Stepwise mutation of an antibody Fv against a Streptomyces DUF4287 protein

The target was a DUF4287 domain-containing protein from Streptomyces, possibly a single domain of it. The binding site spanned helices and their adjoining loops, mixing charged and hydrophobic side chains.

Target sequence: MTDSVKGPASYFPSIEKKYGRPVAEWKDLIRSSPLTRHGELVTWLKTEHALGHGHANALVAHTLAEDNGR

Starting heavy and light variable domains: VH: EVQLQQSGPVLVKPGASVKISCKASGYTFTLYTIHWVRQSNGKSLEWIGRIYPRSDDTSYKHNFKDKASLTVDKSSSTAYMELHSLTSEDSAVYYCARESLKYWGQGTTLTVSS VL: QAVVTQESALTTSPGETVTLTCRSSTGAITEDQLVNWVQEKPDHLFTGLIAGTDNRFPGVPARFSGSLIGDKAALTITGAQTEDEAIYFCALHYDAHLVFGGGTKLTVL

Residues were numbered sequentially along each chain, not by an antibody scheme, and those not marked heavy or light belong to the target. All structures were modeled, and every binding outcome is a prediction drawn from them, not a measurement. Each step mutated the running best, initially the starting design, and was compared with it.

Step 1 was heavy R50Y in CDR-H2, where the arginine hydrogen-bonded to the T47 backbone. The mutation was predicted to be neutral and was not kept. The tyrosine only grazed G20, and the Fv adopted a different pose, so the tie said little about this position in the original arrangement.

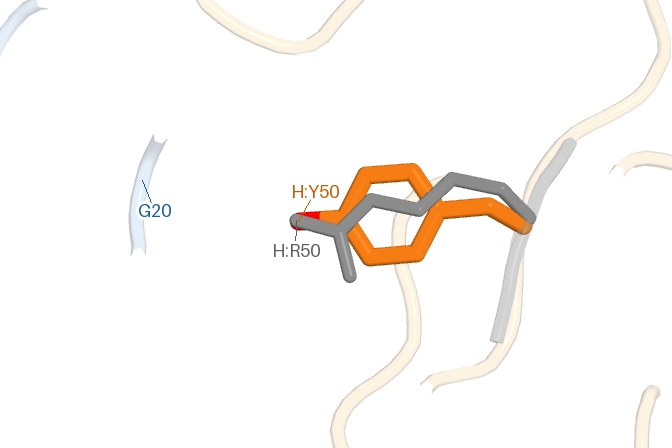
Heavy R50Y near G20, with the old binder laid onto the new pose and the old side chain gray, the new one orange and target residues blue. Throughout, dashed lines are the polar contacts of just the one model drawn; the text counts only contacts that most of the models share.

Step 2, heavy R54L, replaced a CDR-H2 arginine that hydrogen-bonded to the G20 backbone and lay close to R21. The variant ranked higher and became the running best. The leucine rested against R21, and heavy T33 moved its hydrogen bond from the E48 side chain to its backbone. Exchanging repulsion between arginines for nonpolar contact probably outweighed the lost bond to G20.

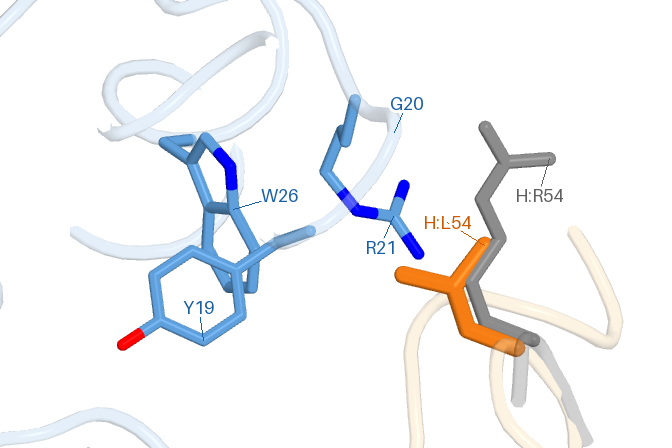
Heavy R54L with Y19, G20, R21 and W26.

In step 3, light D54Y changed a CDR-L2 aspartate that formed a salt bridge with R37 while lying near the like-charged E40. It scored far below the running best and was discarded. The variant could not be placed reliably on the target, leaving its contacts unknown. Loss of the salt bridge, the bulk of the ring or both may have been responsible.

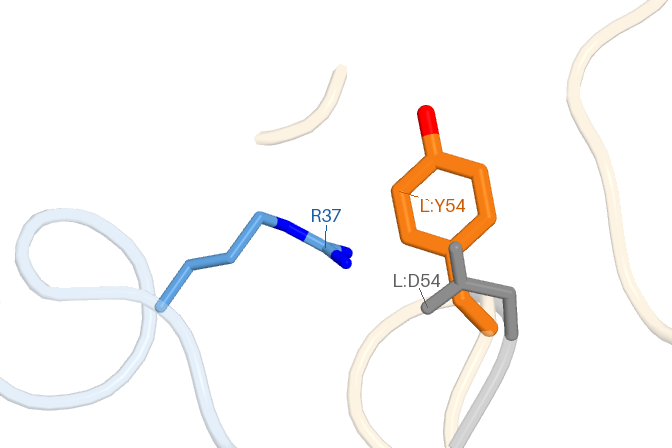
Light D54Y beside R37, with the variant laid onto the earlier design's pose.

Step 4 tested light E31Y in CDR-L1, where the glutamate lay against R37 and formed a salt bridge with it. No change in affinity was expected, and the glutamate stayed. The tyrosine contacted R37 and E40, and heavy D57 reached A50, but light N55 lost its hydrogen bonds to T36 and E40. The added packing apparently balanced the lost polar interactions.

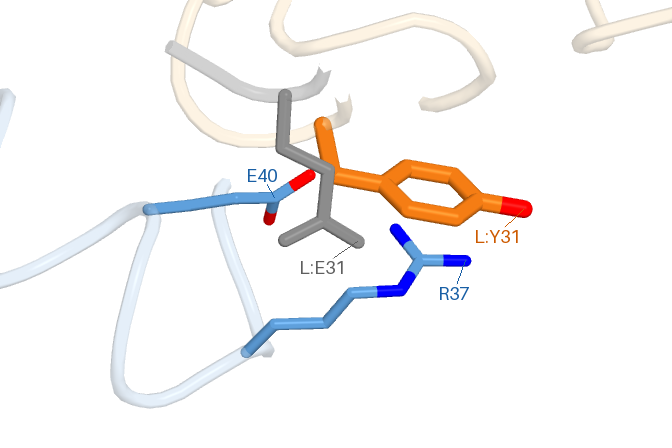
Light E31Y with R37 and E40.

Step 5 introduced heavy Y32H in CDR-H1, at a tyrosine that lay against L29 and hydrogen-bonded to S32. This mutation was predicted to be beneficial and was carried forward. The histidine made only faint contact with L29, S32 and H49, so the contacts did not explain the gain. A smaller ring may simply have fitted more easily.

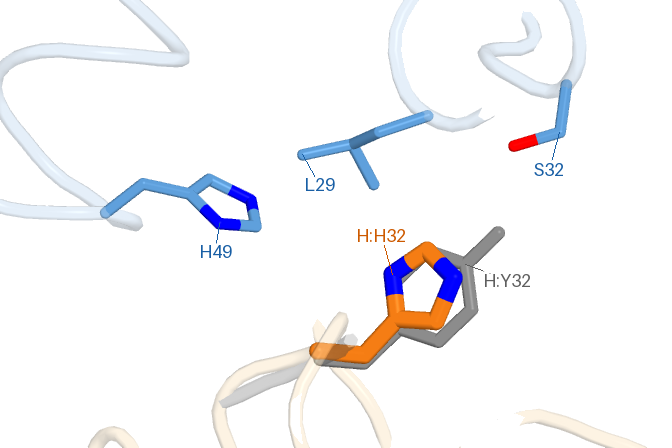
Heavy Y32H with L29, S32 and H49.

Step 6 was light E31D. In the running best, this glutamate bridged to R37 and touched E40 despite their shared charge. The variant ranked lower and was dropped. Aspartate kept the salt bridge and remained near the charge of E40 but no longer packed against that residue, suggesting that the shorter side chain retained the repulsion while losing useful contact.

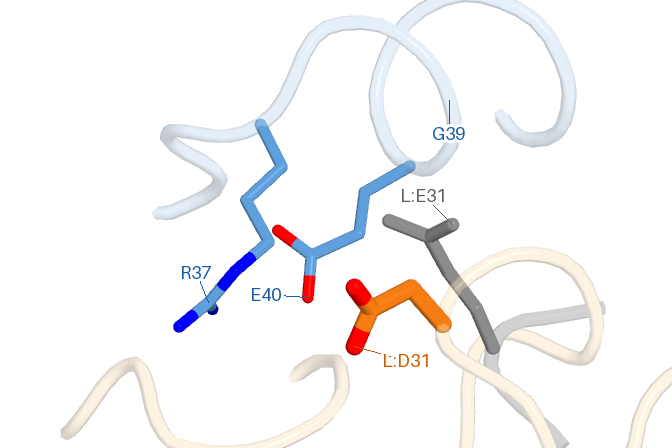
Light E31D with R37, G39 and E40.

Step 7, light D95E, lengthened a CDR-L3 side chain that just brushed T47. It ranked level with the running best and was not adopted. The glutamate touched T47 just as lightly. Elsewhere, heavy T33 settled against E48 and the light G52 backbone hydrogen-bonded to R37, while light N55 lost contact with L35, with no evident net effect.

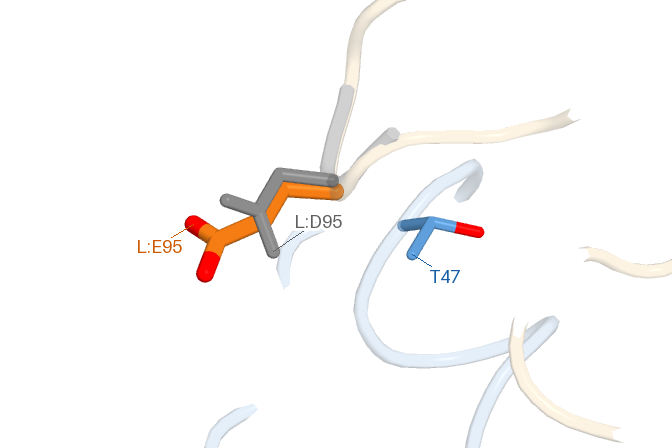
Light D95E beside T47.

In step 8, heavy Y52S replaced a CDR-H2 tyrosine that lay against H49 and hydrogen-bonded to it. The mutation was expected to enhance affinity greatly, and the variant became the running best. The serine made no persistent target contact. However, heavy L31 now met D28, heavy H32 settled against L29, and heavy T33 shifted its hydrogen bond back to the E48 side chain. The tyrosine had probably been holding CDR-H1 away from a closer fit, at a cost greater than its own contacts repaid.

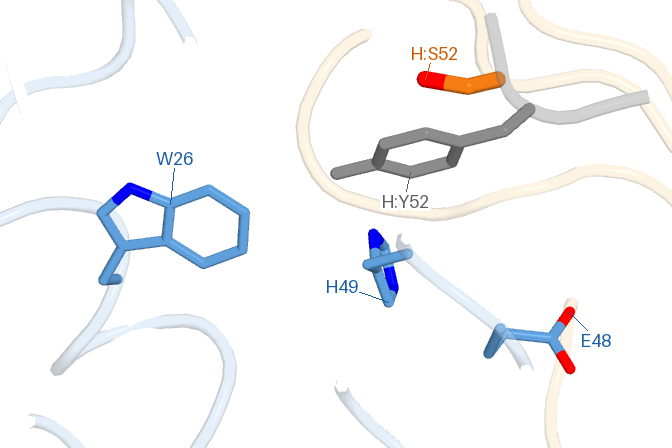
Heavy Y52S with W26, E48 and H49.

Step 9 examined light L34H in CDR-L1, where the leucine nestled against E40, T43 and W44. It was predicted to be deleterious, and the leucine was retained. The histidine still touched W44 and hydrogen-bonded to the backbone of E40 and W44, but no longer packed against E40 or T43. Light D32 gained contact with G39, while light E31 lost its salt bridge to R37. The new hydrogen bonds seemed a poor exchange for the leucine's broader nonpolar fit.

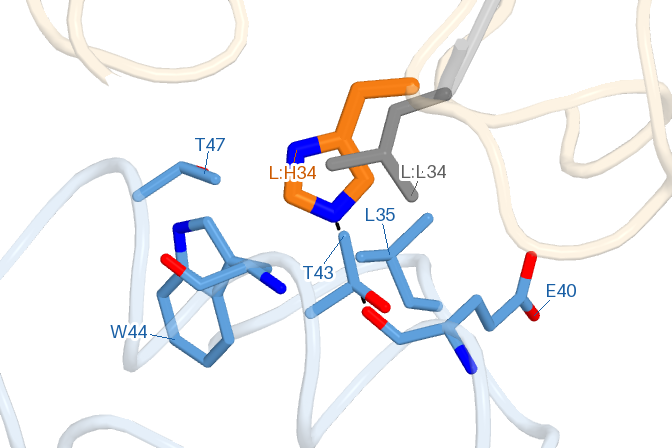
Light L34H with L35, E40, T43, W44 and T47.

Step 10, light D95S, removed the charge from the aspartate that skimmed T47. The prediction was neutral, and the running best stood. Serine made the same marginal contact, suggesting that charge mattered little here.

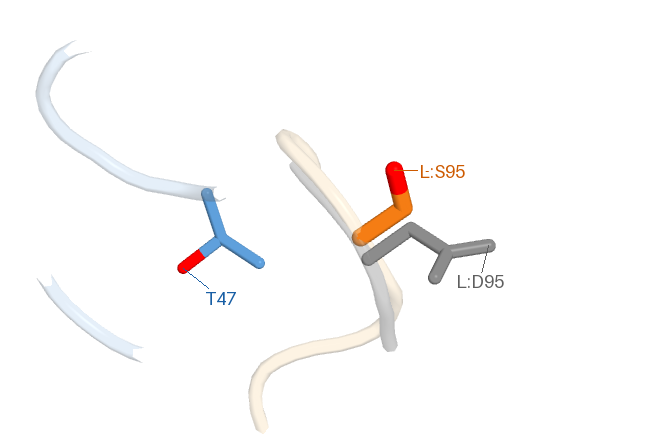
Light D95S beside T47.

Step 11 was heavy R50K, at an arginine that by then lay against E48 and hydrogen-bonded to its backbone. The variant scored about the same and was set aside. Lysine hydrogen-bonded to the backbone of T47 and E48 and formed a salt bridge with E48. Those bonds may only have made up for the arginine's lost packing.

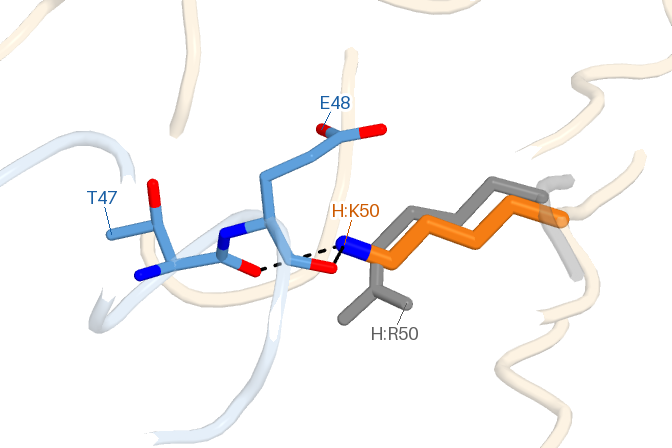
Heavy R50K with T47 and E48.

In step 12, light A51R placed a long, charged side chain at a framework position where alanine touched P34. It was expected to reduce affinity sharply and was rejected. The arginine contacted P34 and L35, and the light T53 backbone gained a hydrogen bond to E40, but heavy S100 lost contact with P34 and heavy L31 with D28. The added bulk probably wedged the heavy chain away from the target.

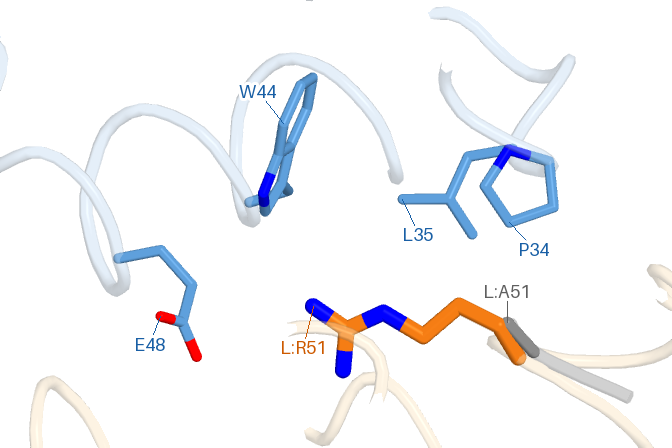
Light A51R with P34, L35, W44 and E48.

Step 13, heavy D57G, removed a CDR-H2 side chain that only grazed A50. This was expected neither to help nor to hurt, and it was not kept. Glycine had no lasting target contact, consistent with the aspartate having contributed little.

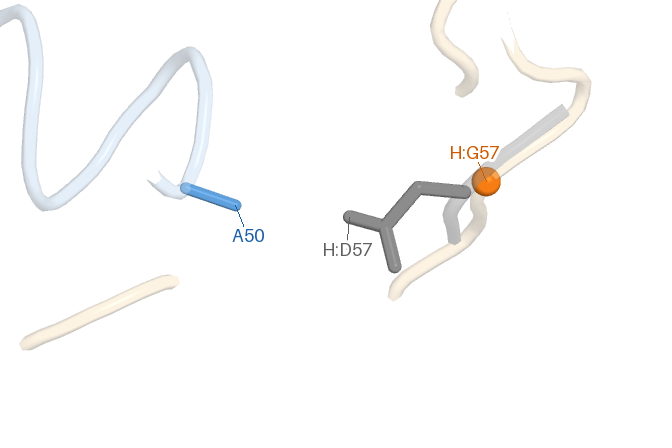
Heavy D57G beside A50.

Step 14 tested heavy T30H in CDR-H1, where the threonine hydrogen-bonded to R21 through its own backbone. The ranking was essentially unchanged, so the threonine stayed. Histidine preserved that bond and also lay against E25 and hydrogen-bonded to it. The addition may have been worth little because polar groups at an interface edge compete with water.

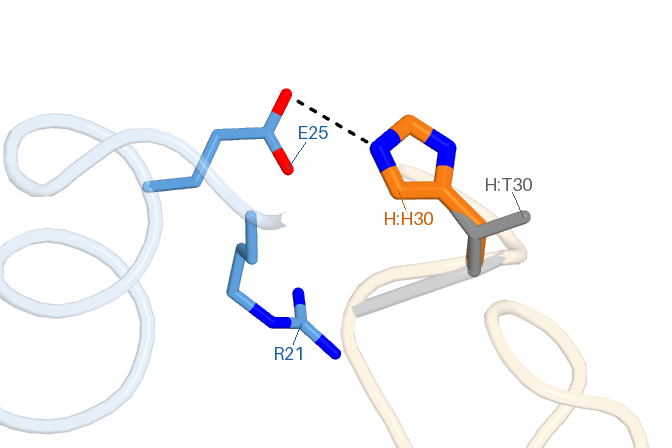
Heavy T30H with R21 and E25.

Step 15 introduced heavy E99D in CDR-H3. The glutamate hydrogen-bonded to W44 and H49 and lay against both, as well as the like-charged E48. The mutation was expected to hurt and was discarded. Aspartate still touched W44 and E48 but lost the hydrogen bonds and the contact with H49. Being one methylene shorter, it probably could not reach those partners.

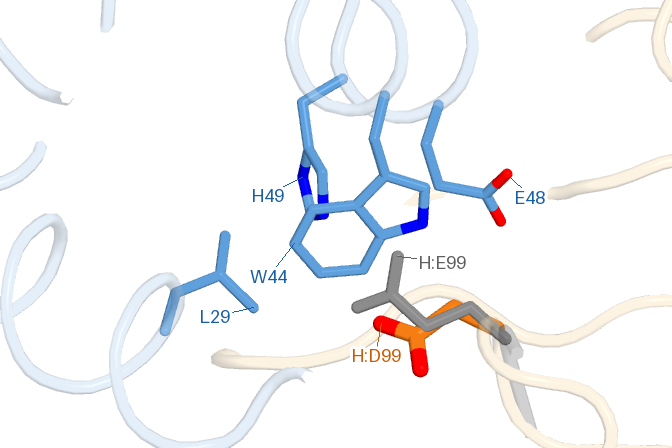
Heavy E99D with L29, W44, E48 and H49.

Step 16 repeated light E31D, this time with heavy Y52S present. The glutamate still bridged to R37 and sat near E40, but no longer packed against it. Here the mutation was predicted to be neutral, and it was not adopted. Aspartate kept the salt bridge and avoided the charge of E40. Unlike in step 6, there was no packing to lose, which may explain the different outcome.

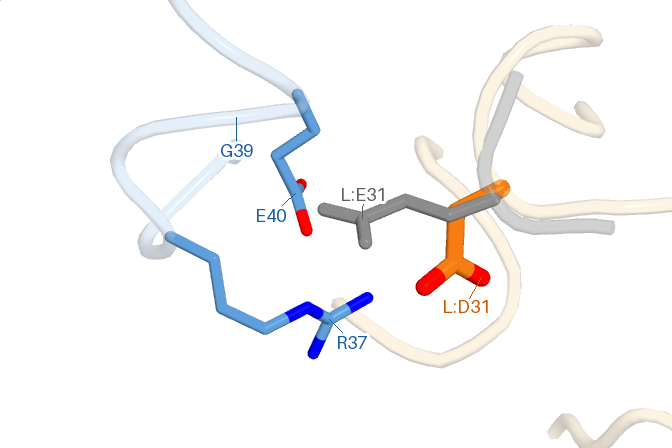
Light E31D with R37, G39 and E40.

Step 17, light D95Q, substituted an uncharged amide for the aspartate at the fringe of T47. The variant scored neither above nor below the running best, which was retained. Glutamine again only brushed T47, as had glutamate and serine, indicating a tolerant peripheral position.

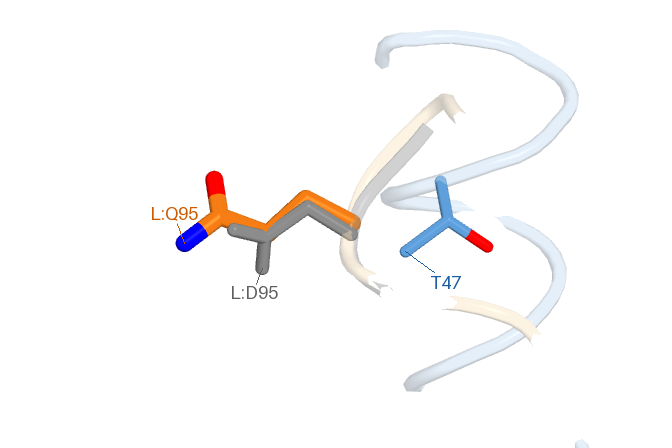
Light D95Q beside T47.

In step 18, heavy H32S removed the ring that rested against L29. The variant ranked far lower and was dropped. Serine made no consistent contact with the target. Taken with step 5, this suggested that the position needed enough bulk to cover L29, with histidine fitting better than the larger tyrosine.

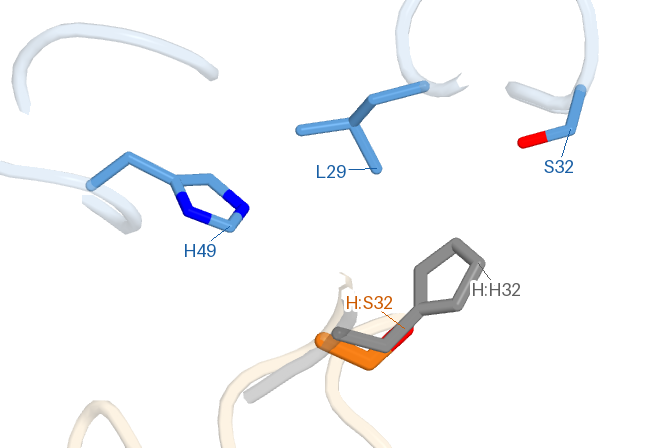
Heavy H32S with L29, S32 and H49.

The best design overall carried heavy R54L, Y32H and Y52S, with the light chain unchanged. It ranked far higher than the starting design, and its interface was predicted with confidence.

Final sequences: VH: EVQLQQSGPVLVKPGASVKISCKASGYTFTLHTIHWVRQSNGKSLEWIGRISPLSDDTSYKHNFKDKASLTVDKSSSTAYMELHSLTSEDSAVYYCARESLKYWGQGTTLTVSS VL: QAVVTQESALTTSPGETVTLTCRSSTGAITEDQLVNWVQEKPDHLFTGLIAGTDNRFPGVPARFSGSLIGDKAALTITGAQTEDEAIYFCALHYDAHLVFGGGTKLTVL

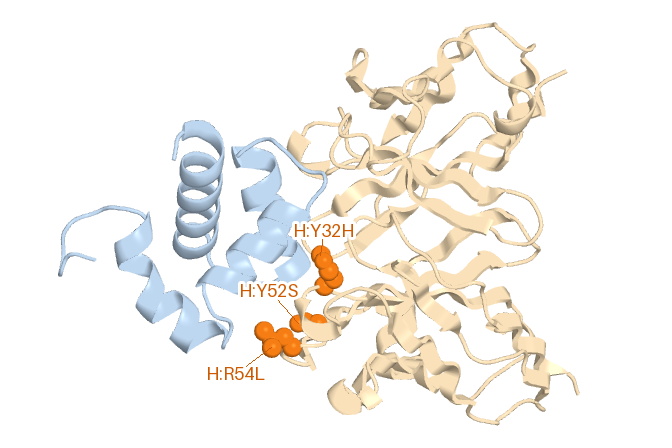
The whole final complex, with the target pale blue, the binder pale orange and side chains that differ from the start as orange spheres.

Overall, the predictions favored a binder that engaged W44, E48 and H49 closely, with a full-length glutamate at heavy 99 reaching W44 and H49. Heavy T33 and H35, which were not mutated, hydrogen-bonded to E48, and arginine or lysine served equally at heavy 50. The models preferred a compact ring at heavy 32 against L29, a small residue at heavy 52, and leucine over arginine at heavy 54 beside R21. On the light chain, they favored aspartate at 54 paired with R37, leucine at 34 against T43 and W44, and a small side chain at 51 next to P34. Changes at heavy 30, heavy 57 and light 95 made little predicted difference, while the effect of shortening light E31 depended on the surrounding design. The predictions argued against bulk at heavy 52 or light 51, a positive charge facing R21, replacing the acid at light 54 with a ring, and shortening heavy 32 or heavy 99 until it lost its target partners.